# Designing an antibody against cytochrome b5

A surface that mixes acidic side chains with nonpolar ones poses a chemical problem: a binder that covers it must compensate for the water it strips from the charges. Here that surface belongs to cytochrome b5 from Rhabditomorpha, and the binder is an antibody Fv.

Target sequence: MSDSIITRSEVNMHCSEDDCWIIVGNYVYDVTKFVDLHPGGPEILLEFAGGDATDAFESVGHSMCARMMLTKFKIGSLPEDERPDFIQAEYITHAKISLPMAH

Starting design: VH: QVQLQQSGPRLVRPSQTLSLTCAISGDSISSNYASWSWIRQSPSRGLEWLGRTYVGGIPRNDYAVSVKSRITVNPDTSRNQFTLQLNSVTPEDTALYYCARWVRIISEGSLIPFDYWGQGTLVTVSS VL: QSALTQPASVSGSPGQSITISCTGTSSDIGGRYNVNWYQQHPDKAPKVLLYENNKRPSGVSSRFSGSKSGNTASLTISGLQAEDQADYHCSSYARGRGYVFGGGTKLTVL

This is the structural model for those sequences.
């Protein structure tokens, strides 16, 4: 299960409130059963359904407990050529233009 | 400063396609922190979200169940704009149509749904 | 038939505080979903007033505050001013339905 290789394209097909996969770092997580329990609101988690939540997860500064809880939902890994180490520079550049509107 | 400018016909015949355009300035349709929505307003139903398009990563469109069979939201990255197409309209589709931006505040893990709105286009569906 | 219930109208005098309610169900407001508020003056597009229940975007007066308990969210406007006369809309994500809005509340400043 957790040794499965899962592509970003495959993750994208799991983008609903009843079938929600997210990417954090090198790994894929099925968080479907956690959506309604997410402390910051279910809709925030659903915003990343079928996509990459790495920047959002790391930017909020999740605790060790949150990271350990996430491991319970792990279902696989990204292929080597889709991992952040391979494309990290492009994502970092784009992520920094994400401006808060509330401040 | 982000601005959303709408254009399109204000009168559409029943059974035809309603088509509206929203041009974006001060931001990019390809932003990885934003998605782009259509919302309409009528006296009988109030504000009603119709659908959105996200282009900034893995492309994704989401549509409201009530219009899902008839709606398409198309991004045009070269013109920095997006369109609404609503097929097979009836007089019940008469409404004031808005486009709006949806933003993620990544540093807060927060969402601001519809933080900027277009000026509105009143579309009448009538013979 | 809006998904979220708001009073059709409320009124108050300059300087007073007023509260506008927004009531949903366990599938939206009551289910940990965040509430947003929009102000709409006549013939204008809505403007976001609060997000994430009580957070104010830049440029929104601290006279506007929000709270949420159970299935009900509240917008409170303190120190009421003539310019606050507008329609106010709440919104929330609703499981199985997407984003939904309240029916709107017309605020009259007397």
């Amino acid at each position: 299960m957790s040794d499965s290789i899962i592509t970003r394209s495959e993750v994208n097909m799991h983008c609903s409130e009843d079938d929600c996969w997210i990417i954090v770092g090198n790994y894929v997580y099925d968080v479907t059963k956690f959506v309604d329990l997410h402390p910051g609101g279910p809709e925030i988690l659903l915003e990343f359904a079928g996509g990459d939540a790495t920047d959002a997860f790391e930017s909020v500064g999740h605790s060790m407990c949150a990271r350990m809880m996430l491991t319970k939902f792990k279902i696989g890994s990204l292929p080597e050529d889709e991992r952040p180490d391979f494309i990290q520079a492009e994502y970092i550049t784009h992520a920094k233009i994400s401006l808060p509107m509330a401040h | 400063q982000v601005q959303l400018q709408q254009s399109g016909p204000r009168l559409v015949r029943p059974s035809q396609t309603l088509s509206l355009t929203c041009a974006i300035s001060g931001d990019s349709i390809s932003s990885n922190y934003a998605s782009w929505s259509w919302i309409r307003q009528s006296p009988s139903r109030g504000l009603e979200w119709l659908g959105r398009t996200y282009v900034g990563g893995i492309p994704r469109n989401d549509y409201a169940v009530s219009v899902k069979s008839r709606i398409t939201v198309n991004p045009d990255t070269s013109r920095n704009q997006f369109t609404l197409q609503l097929n097979s309209v009836t007089p019940e589709d008469t409404a004031l149509y808005y486009c709006a931006r949806w933003v993620r505040i990544i540093s807060e893990g927060s969402l601001i749904p519809f933080d900027y709105w277009g000026q509105g286009t009143l579309v009448t569906v009538s013979s | 038939q809006s998904a979220l219930t708001q009073p059709a109208s409320v009124s108050g005098s300059p300087g007073q505080s007023i509260t506008i309610s927004c009531t949903g169900t366990s599938s939206d407001i009551g289910g940990r979903y965040n509430v947003n508020w929009y102000q709409q003056h006549p013939d204008k597009a809505p403007k976001v007033l609060l997000y994430e229940n009580n957070k104010r975007p830049s440029g929104v007066s601290s006279r506007f505050s929000g709270s949420k308990s159970g299935n009900t969210a509240s917008l409170t406007i303190s120190g009421l001013q003539a310019e606050d006369q507008a329609d106010y809309h709440c919104s929330s994500y609703a499981r199985g339905r997407g984003y939904v809005f309240g029916g709107g509340t017309k605020l009259t400043v007397l």

All structures and binding effects here are model predictions, so experiments could disagree with them.

HC and LC mark the binder's heavy and light chains, and unprefixed residues belong to the target. Numbering is sequential along each chain. Every step starts from the running best, and its swaps carry forward only if they improve on it.

## The light chain loops and CDR-H3

Step 1. Does LC Y93K/G96R make the binder less effective?

Prediction: Yes, less effective. In the starting design, LC Tyr93 lies against Glu43 and Leu46 and hydrogen-bonds to Glu17, as does the backbone of LC Gly96. The variant cannot be placed reliably, so its contacts are unknown, but extra positive charge may be a poor substitute for the ring.

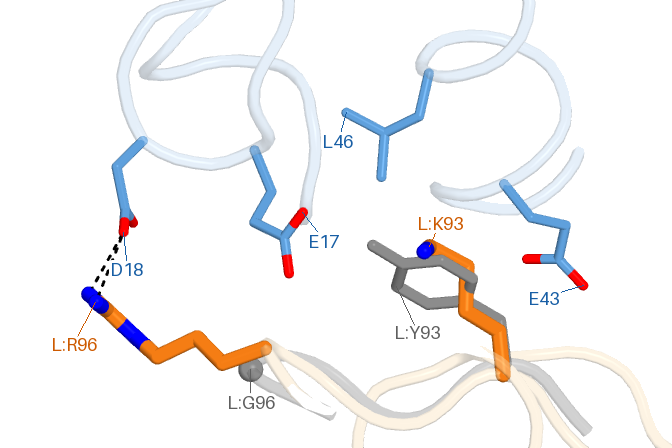
LC Y93K/G96R near Glu17, Asp18, Glu43 and Leu46, with old side chains gray, new ones orange and target residues blue. In every panel, a dashed line is a polar contact in that particular model; the text counts only contacts that most of the models share.

Step 2. Assume HC Y33S/R104E and LC Y33K are introduced. Is binding expected to drop?

Prediction: Yes, sharply. HC Arg104 forms a salt bridge with Glu47, LC Tyr33 covers Pro42 and Glu43, and HC Tyr33 has no stable contact. No dependable pose emerges after the swaps. Placing a glutamate near Glu47 plausibly adds repulsion.

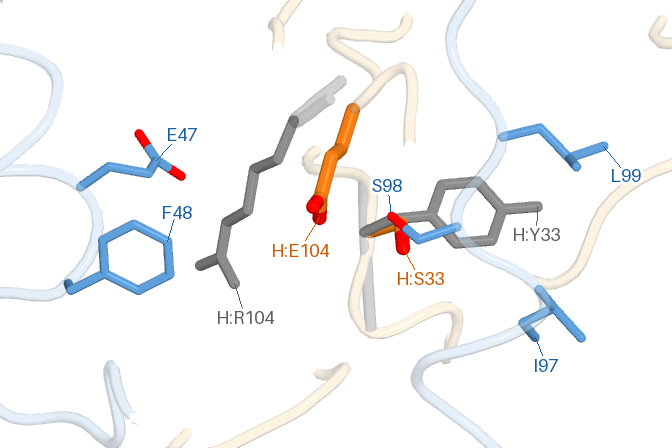
HC R104E/Y33S laid onto the earlier pose, with target Glu47 and Phe48.

Step 3. Rate HC S110N with LC R32T: helps, hurts, or neutral?

Prediction: Hurts. HC Ser110 only grazes Ile44, while LC Arg32 rests on Pro42. Threonine may lack arginine's reach, though the new arrangement is too uncertain to tell.

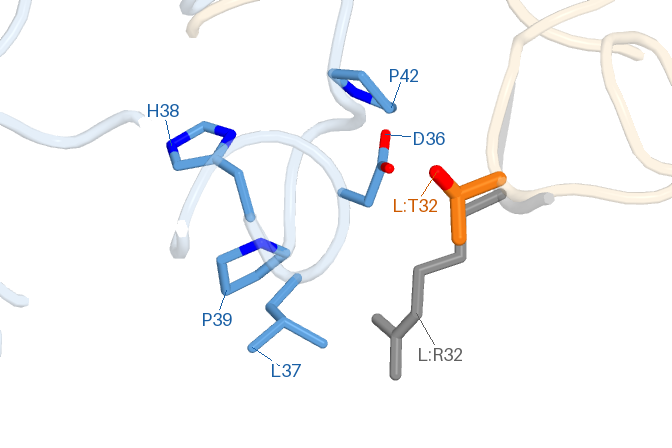
LC R32T near target Asp36, Leu37 and Pro42.

## Around Glu47 and the neighbouring loops

Step 4. What does HC I58N/W102I do to complex formation?

Prediction: Complex formation is favoured, making this the running best. HC Ile58 simply touches Asn12, whereas asparagine hydrogen-bonds to it and to the backbone of Ala49 and Gly50. An amide seems well suited to that exposed backbone. HC Ile102 gives up tryptophan's hydrogen bond to Glu47, and HC Arg104 loses its salt bridge but reaches Ile44. Neither swap is tested alone.

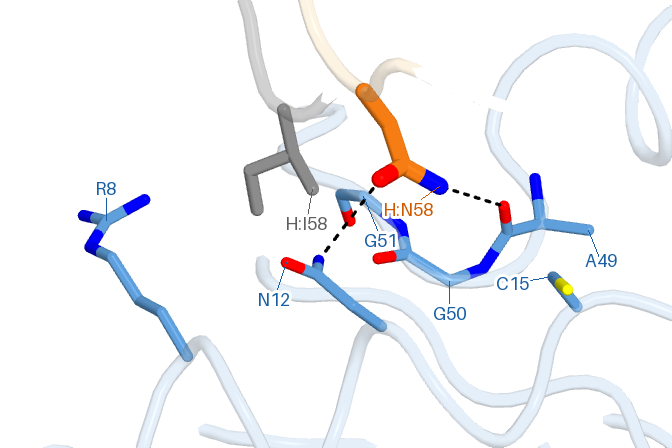
HC I58N near target Asn12, Ala49, Gly50 and Gly51.

Step 5. Does HC R104I/L111H render the binder less effective?

Prediction: Yes, far less effective. HC Arg104 spans Ile44, Glu47 and Phe48, but isoleucine reaches only Phe48. HC His111 keeps leucine's contacts with Glu43, Ile44 and Glu47 and adds a hydrogen bond to Glu47. Burying its polar ring may cost more than that bond repays.

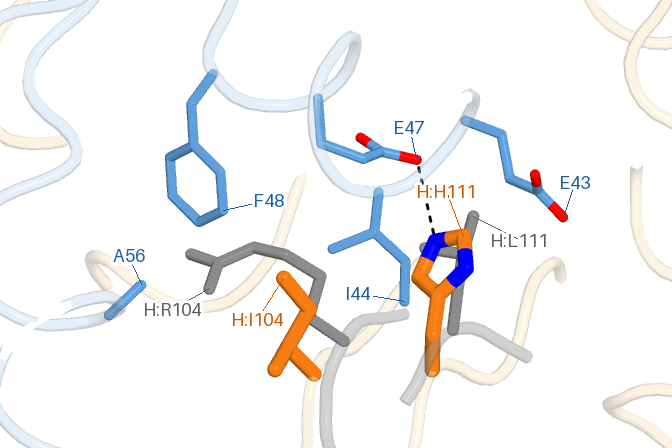
HC R104I/L111H near target Glu43, Ile44, Glu47 and Phe48.

Step 6. Suppose HC G57S/P113L and LC P57A are made. Is binding predicted to fall?

Prediction: Yes, it falls. None of these positions holds the target steadily, before or after, so direct contacts do not explain the result. Replacing glycine and proline may alter loop shape.

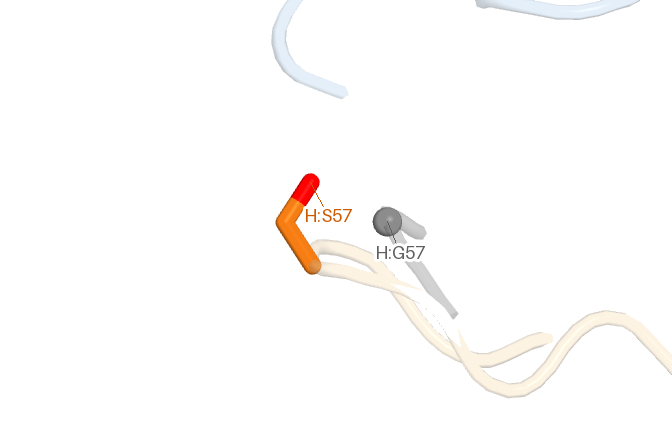
HC G57S, with no target residue close enough to draw.

Step 7. Is HC I102N with LC R32M helpful, harmful, or neutral?

Prediction: Harmful. HC Asn102 loses isoleucine's faint contact with Glu47. LC Arg32 lies against Leu37 and Pro42, while methionine settles on Asp36, Leu37 and Pro39. Removing a positive charge beside an acidic surface may contribute, as may HC Asn58 letting go of Gly50.

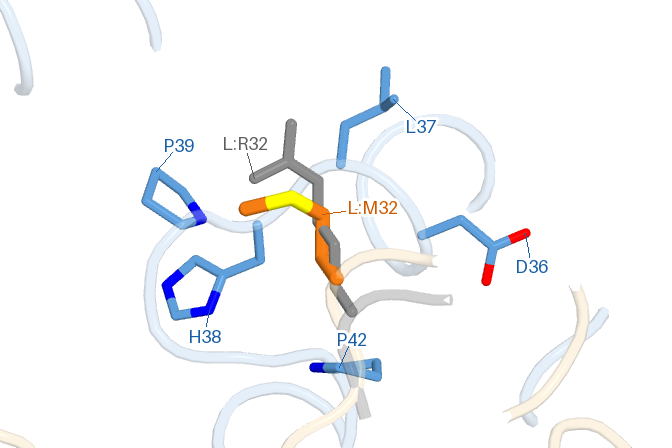
LC R32M near target Asp36, Leu37, Pro39 and Pro42.

Step 8. How does complex formation respond to HC Y54H with LC R95Y?

Prediction: It is strongly disfavoured. LC Arg95 forms salt bridges with Glu17, Asp18 and Asp36. Tyrosine hydrogen-bonds to Asp18 but cannot balance the cluster's charge. HC His54 also loses tyrosine's hydrogen bond to Glu47, so both swaps could contribute.

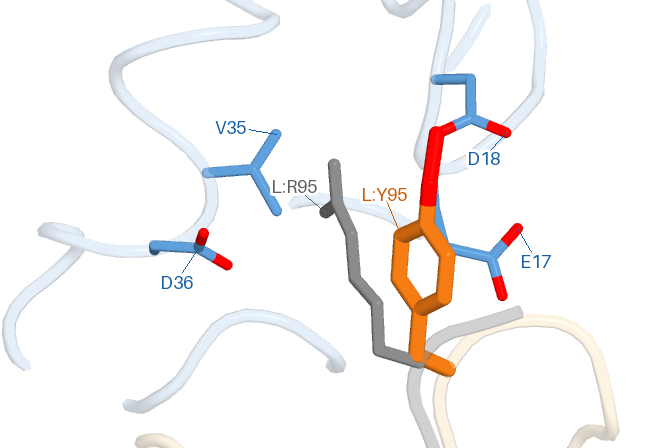
LC R95Y near target Glu17, Asp18 and Asp36.

## CDR-H2 and the acidic cluster

Step 9. Does HC R60P/R104L with LC Y33R leave the binder less effective?

Prediction: No, more effective, and it becomes the running best. HC Pro60 trades arginine's hydrogen bonds to the Leu46 and Ala49 backbone for a fit against Asn12, Cys15 and Gly50. HC Leu104 retains only Phe48. LC Arg33 stays on Pro42 and adds salt bridges to Glu17 and Asp36, which probably helps offset the cluster's charge.

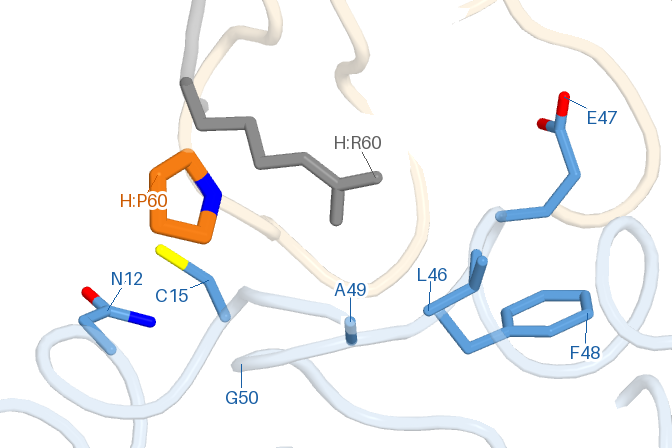
HC R60P near target Asn12, Cys15, Ala49 and Gly50.

Step 10. Assume HC P60R and LC R33Y are introduced. Is binding predicted to drop?

Prediction: Yes, steeply. HC Arg60 regains its hydrogen bonds to the target backbone, but LC Tyr33 cannot keep the salt bridges. Because HC Leu104 remains, the previous gain appears to depend on HC Pro60, LC Arg33 or both.

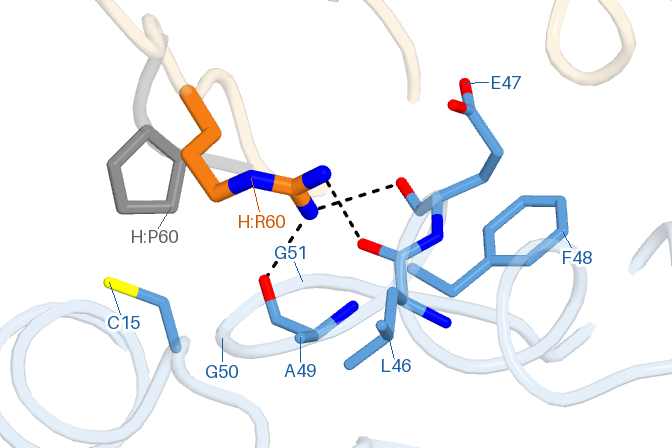
HC P60R near target Cys15, Leu46 and Ala49.

Step 11. Rate HC G57S/P59D: helps, hurts, or neutral?

Prediction: Hurts badly. HC Gly57 shares a backbone-to-backbone hydrogen bond with Asp52, which serine merely touches. HC Pro59 leans on Phe48, whereas aspartate only brushes Gly51 and Asp52. Altered loop geometry and repulsion between the acids are both plausible causes.

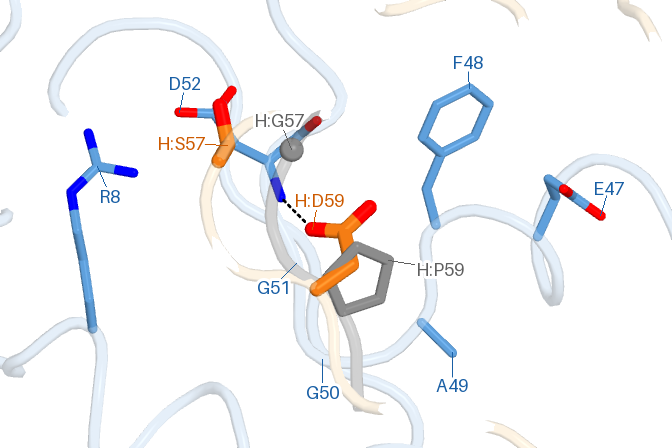
HC G57S/P59D near target Phe48, Gly51 and Asp52.

Step 12. What is the effect of HC P59L with LC R95G on complex formation?

Prediction: It is heavily disfavoured. HC Leu59 meets Glu47 and Ala49 instead of Phe48, and LC Gly95 gives up the salt bridges to the acidic cluster. As in step 8, a large loss accompanies removal of LC Arg95, although neither step isolates it.

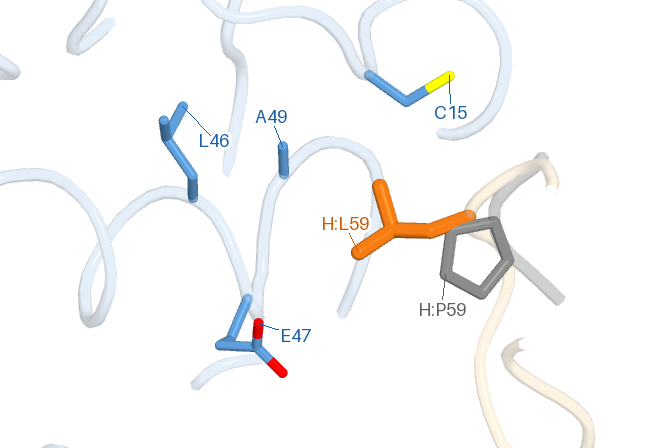
HC P59L near target Glu47 and Ala49, with the old binder laid onto the new pose.

## From the Asp55 helix across the site

Step 13. Does HC N32H/I106Y make the binder less effective?

Prediction: No, more effective, so both swaps join the running best. HC His32 preserves asparagine's hydrogen bond to Asp55. HC Ile106 touches Ser59 and Val60, while tyrosine covers Ala56 and Ser59, and HC Leu104 now reaches Ile44. The larger rings may fit this helix more closely.

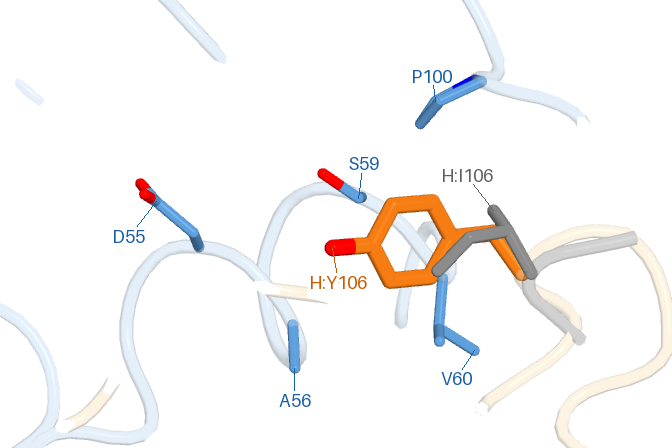
HC I106Y near target Asp55, Ala56, Ser59 and Val60.

Step 14. Suppose HC P60V and LC G96R are made. Is binding expected to weaken?

Prediction: Yes, it weakens. HC Val60 keeps Gly50 but loses proline's contacts with Asn12 and Cys15. LC Arg96 retains the backbone hydrogen bond to Glu17 and gains a salt bridge with Asp18. That apparently fails to compensate for a looser CDR-H2, where HC Gly57 also loses its bond to Asp52.

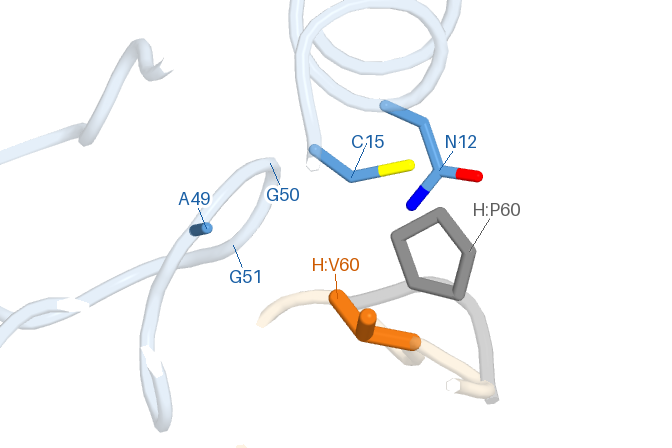
HC P60V near target Asn12, Cys15 and Gly50.

Step 15. Does HC S35D/V103I help, hurt, or change nothing?

Prediction: It hurts greatly. HC Ser35 hydrogen-bonds to Glu47, while HC Val103 has no lasting contact. The variant's placement is unresolved, but aspartate would replace a hydrogen-bond donor with a charge likely to repel Glu47.

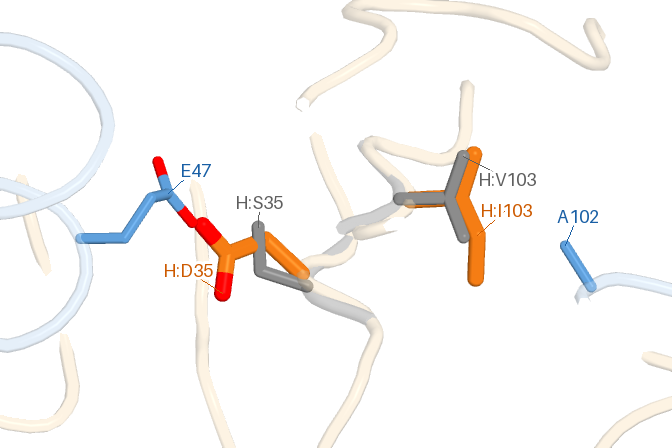
HC S35D/V103I laid onto the earlier pose, with target Glu47 and Ala102.

## The whole interface

The overall best is the design from step 13, predicted to bind far better than the start. It carries HC N32H/I58N/R60P/W102I/R104L/I106Y and LC Y33R.

Final design: VH: QVQLQQSGPRLVRPSQTLSLTCAISGDSISSHYASWSWIRQSPSRGLEWLGRTYVGGNPPNDYAVSVKSRITVNPDTSRNQFTLQLNSVTPEDTALYYCARIVLIYSEGSLIPFDYWGQGTLVTVSS VL: QSALTQPASVSGSPGQSITISCTGTSSDIGGRRNVNWYQQHPDKAPKVLLYENNKRPSGVSSRFSGSKSGNTASLTISGLQAEDQADYHCSSYARGRGYVFGGGTKLTVL

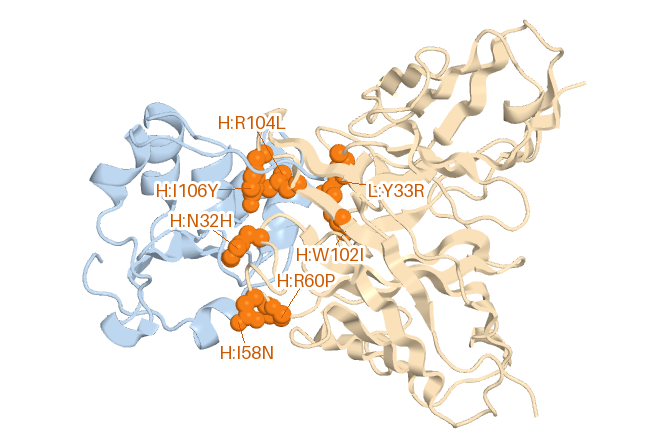
The final complex, with the target pale blue, the binder pale orange and side chains that differ from the start as orange spheres.

Since the swaps come in groups, preferences at single positions remain inferences. The predictions favour long, positive side chains facing Glu17, Asp18 and Asp36, supplied by LC Arg33 and LC Arg95, with LC Arg32 nearby on Leu37. They also favour hydrogen-bond donors at the other acids: HC Ser35 and HC Arg52 at Glu47, LC Asn34 at Glu43, and HC His32 at Asp55.

Along the helices, the favoured side chains are nonpolar or aromatic. HC Leu104, HC Leu111 and LC Tyr93 cover the stretch from Glu43 to Phe48, and HC Tyr106 covers Ala56 and Ser59. In CDR-H2, shape appears important, with glycine, asparagine, proline and proline preferred at HC positions 57 to 60.

The predictions argue against placing acids near Glu47 or Asp52, removing the light chain's contacting arginines, or accepting a new hydrogen bond or salt bridge at the expense of a close fit elsewhere.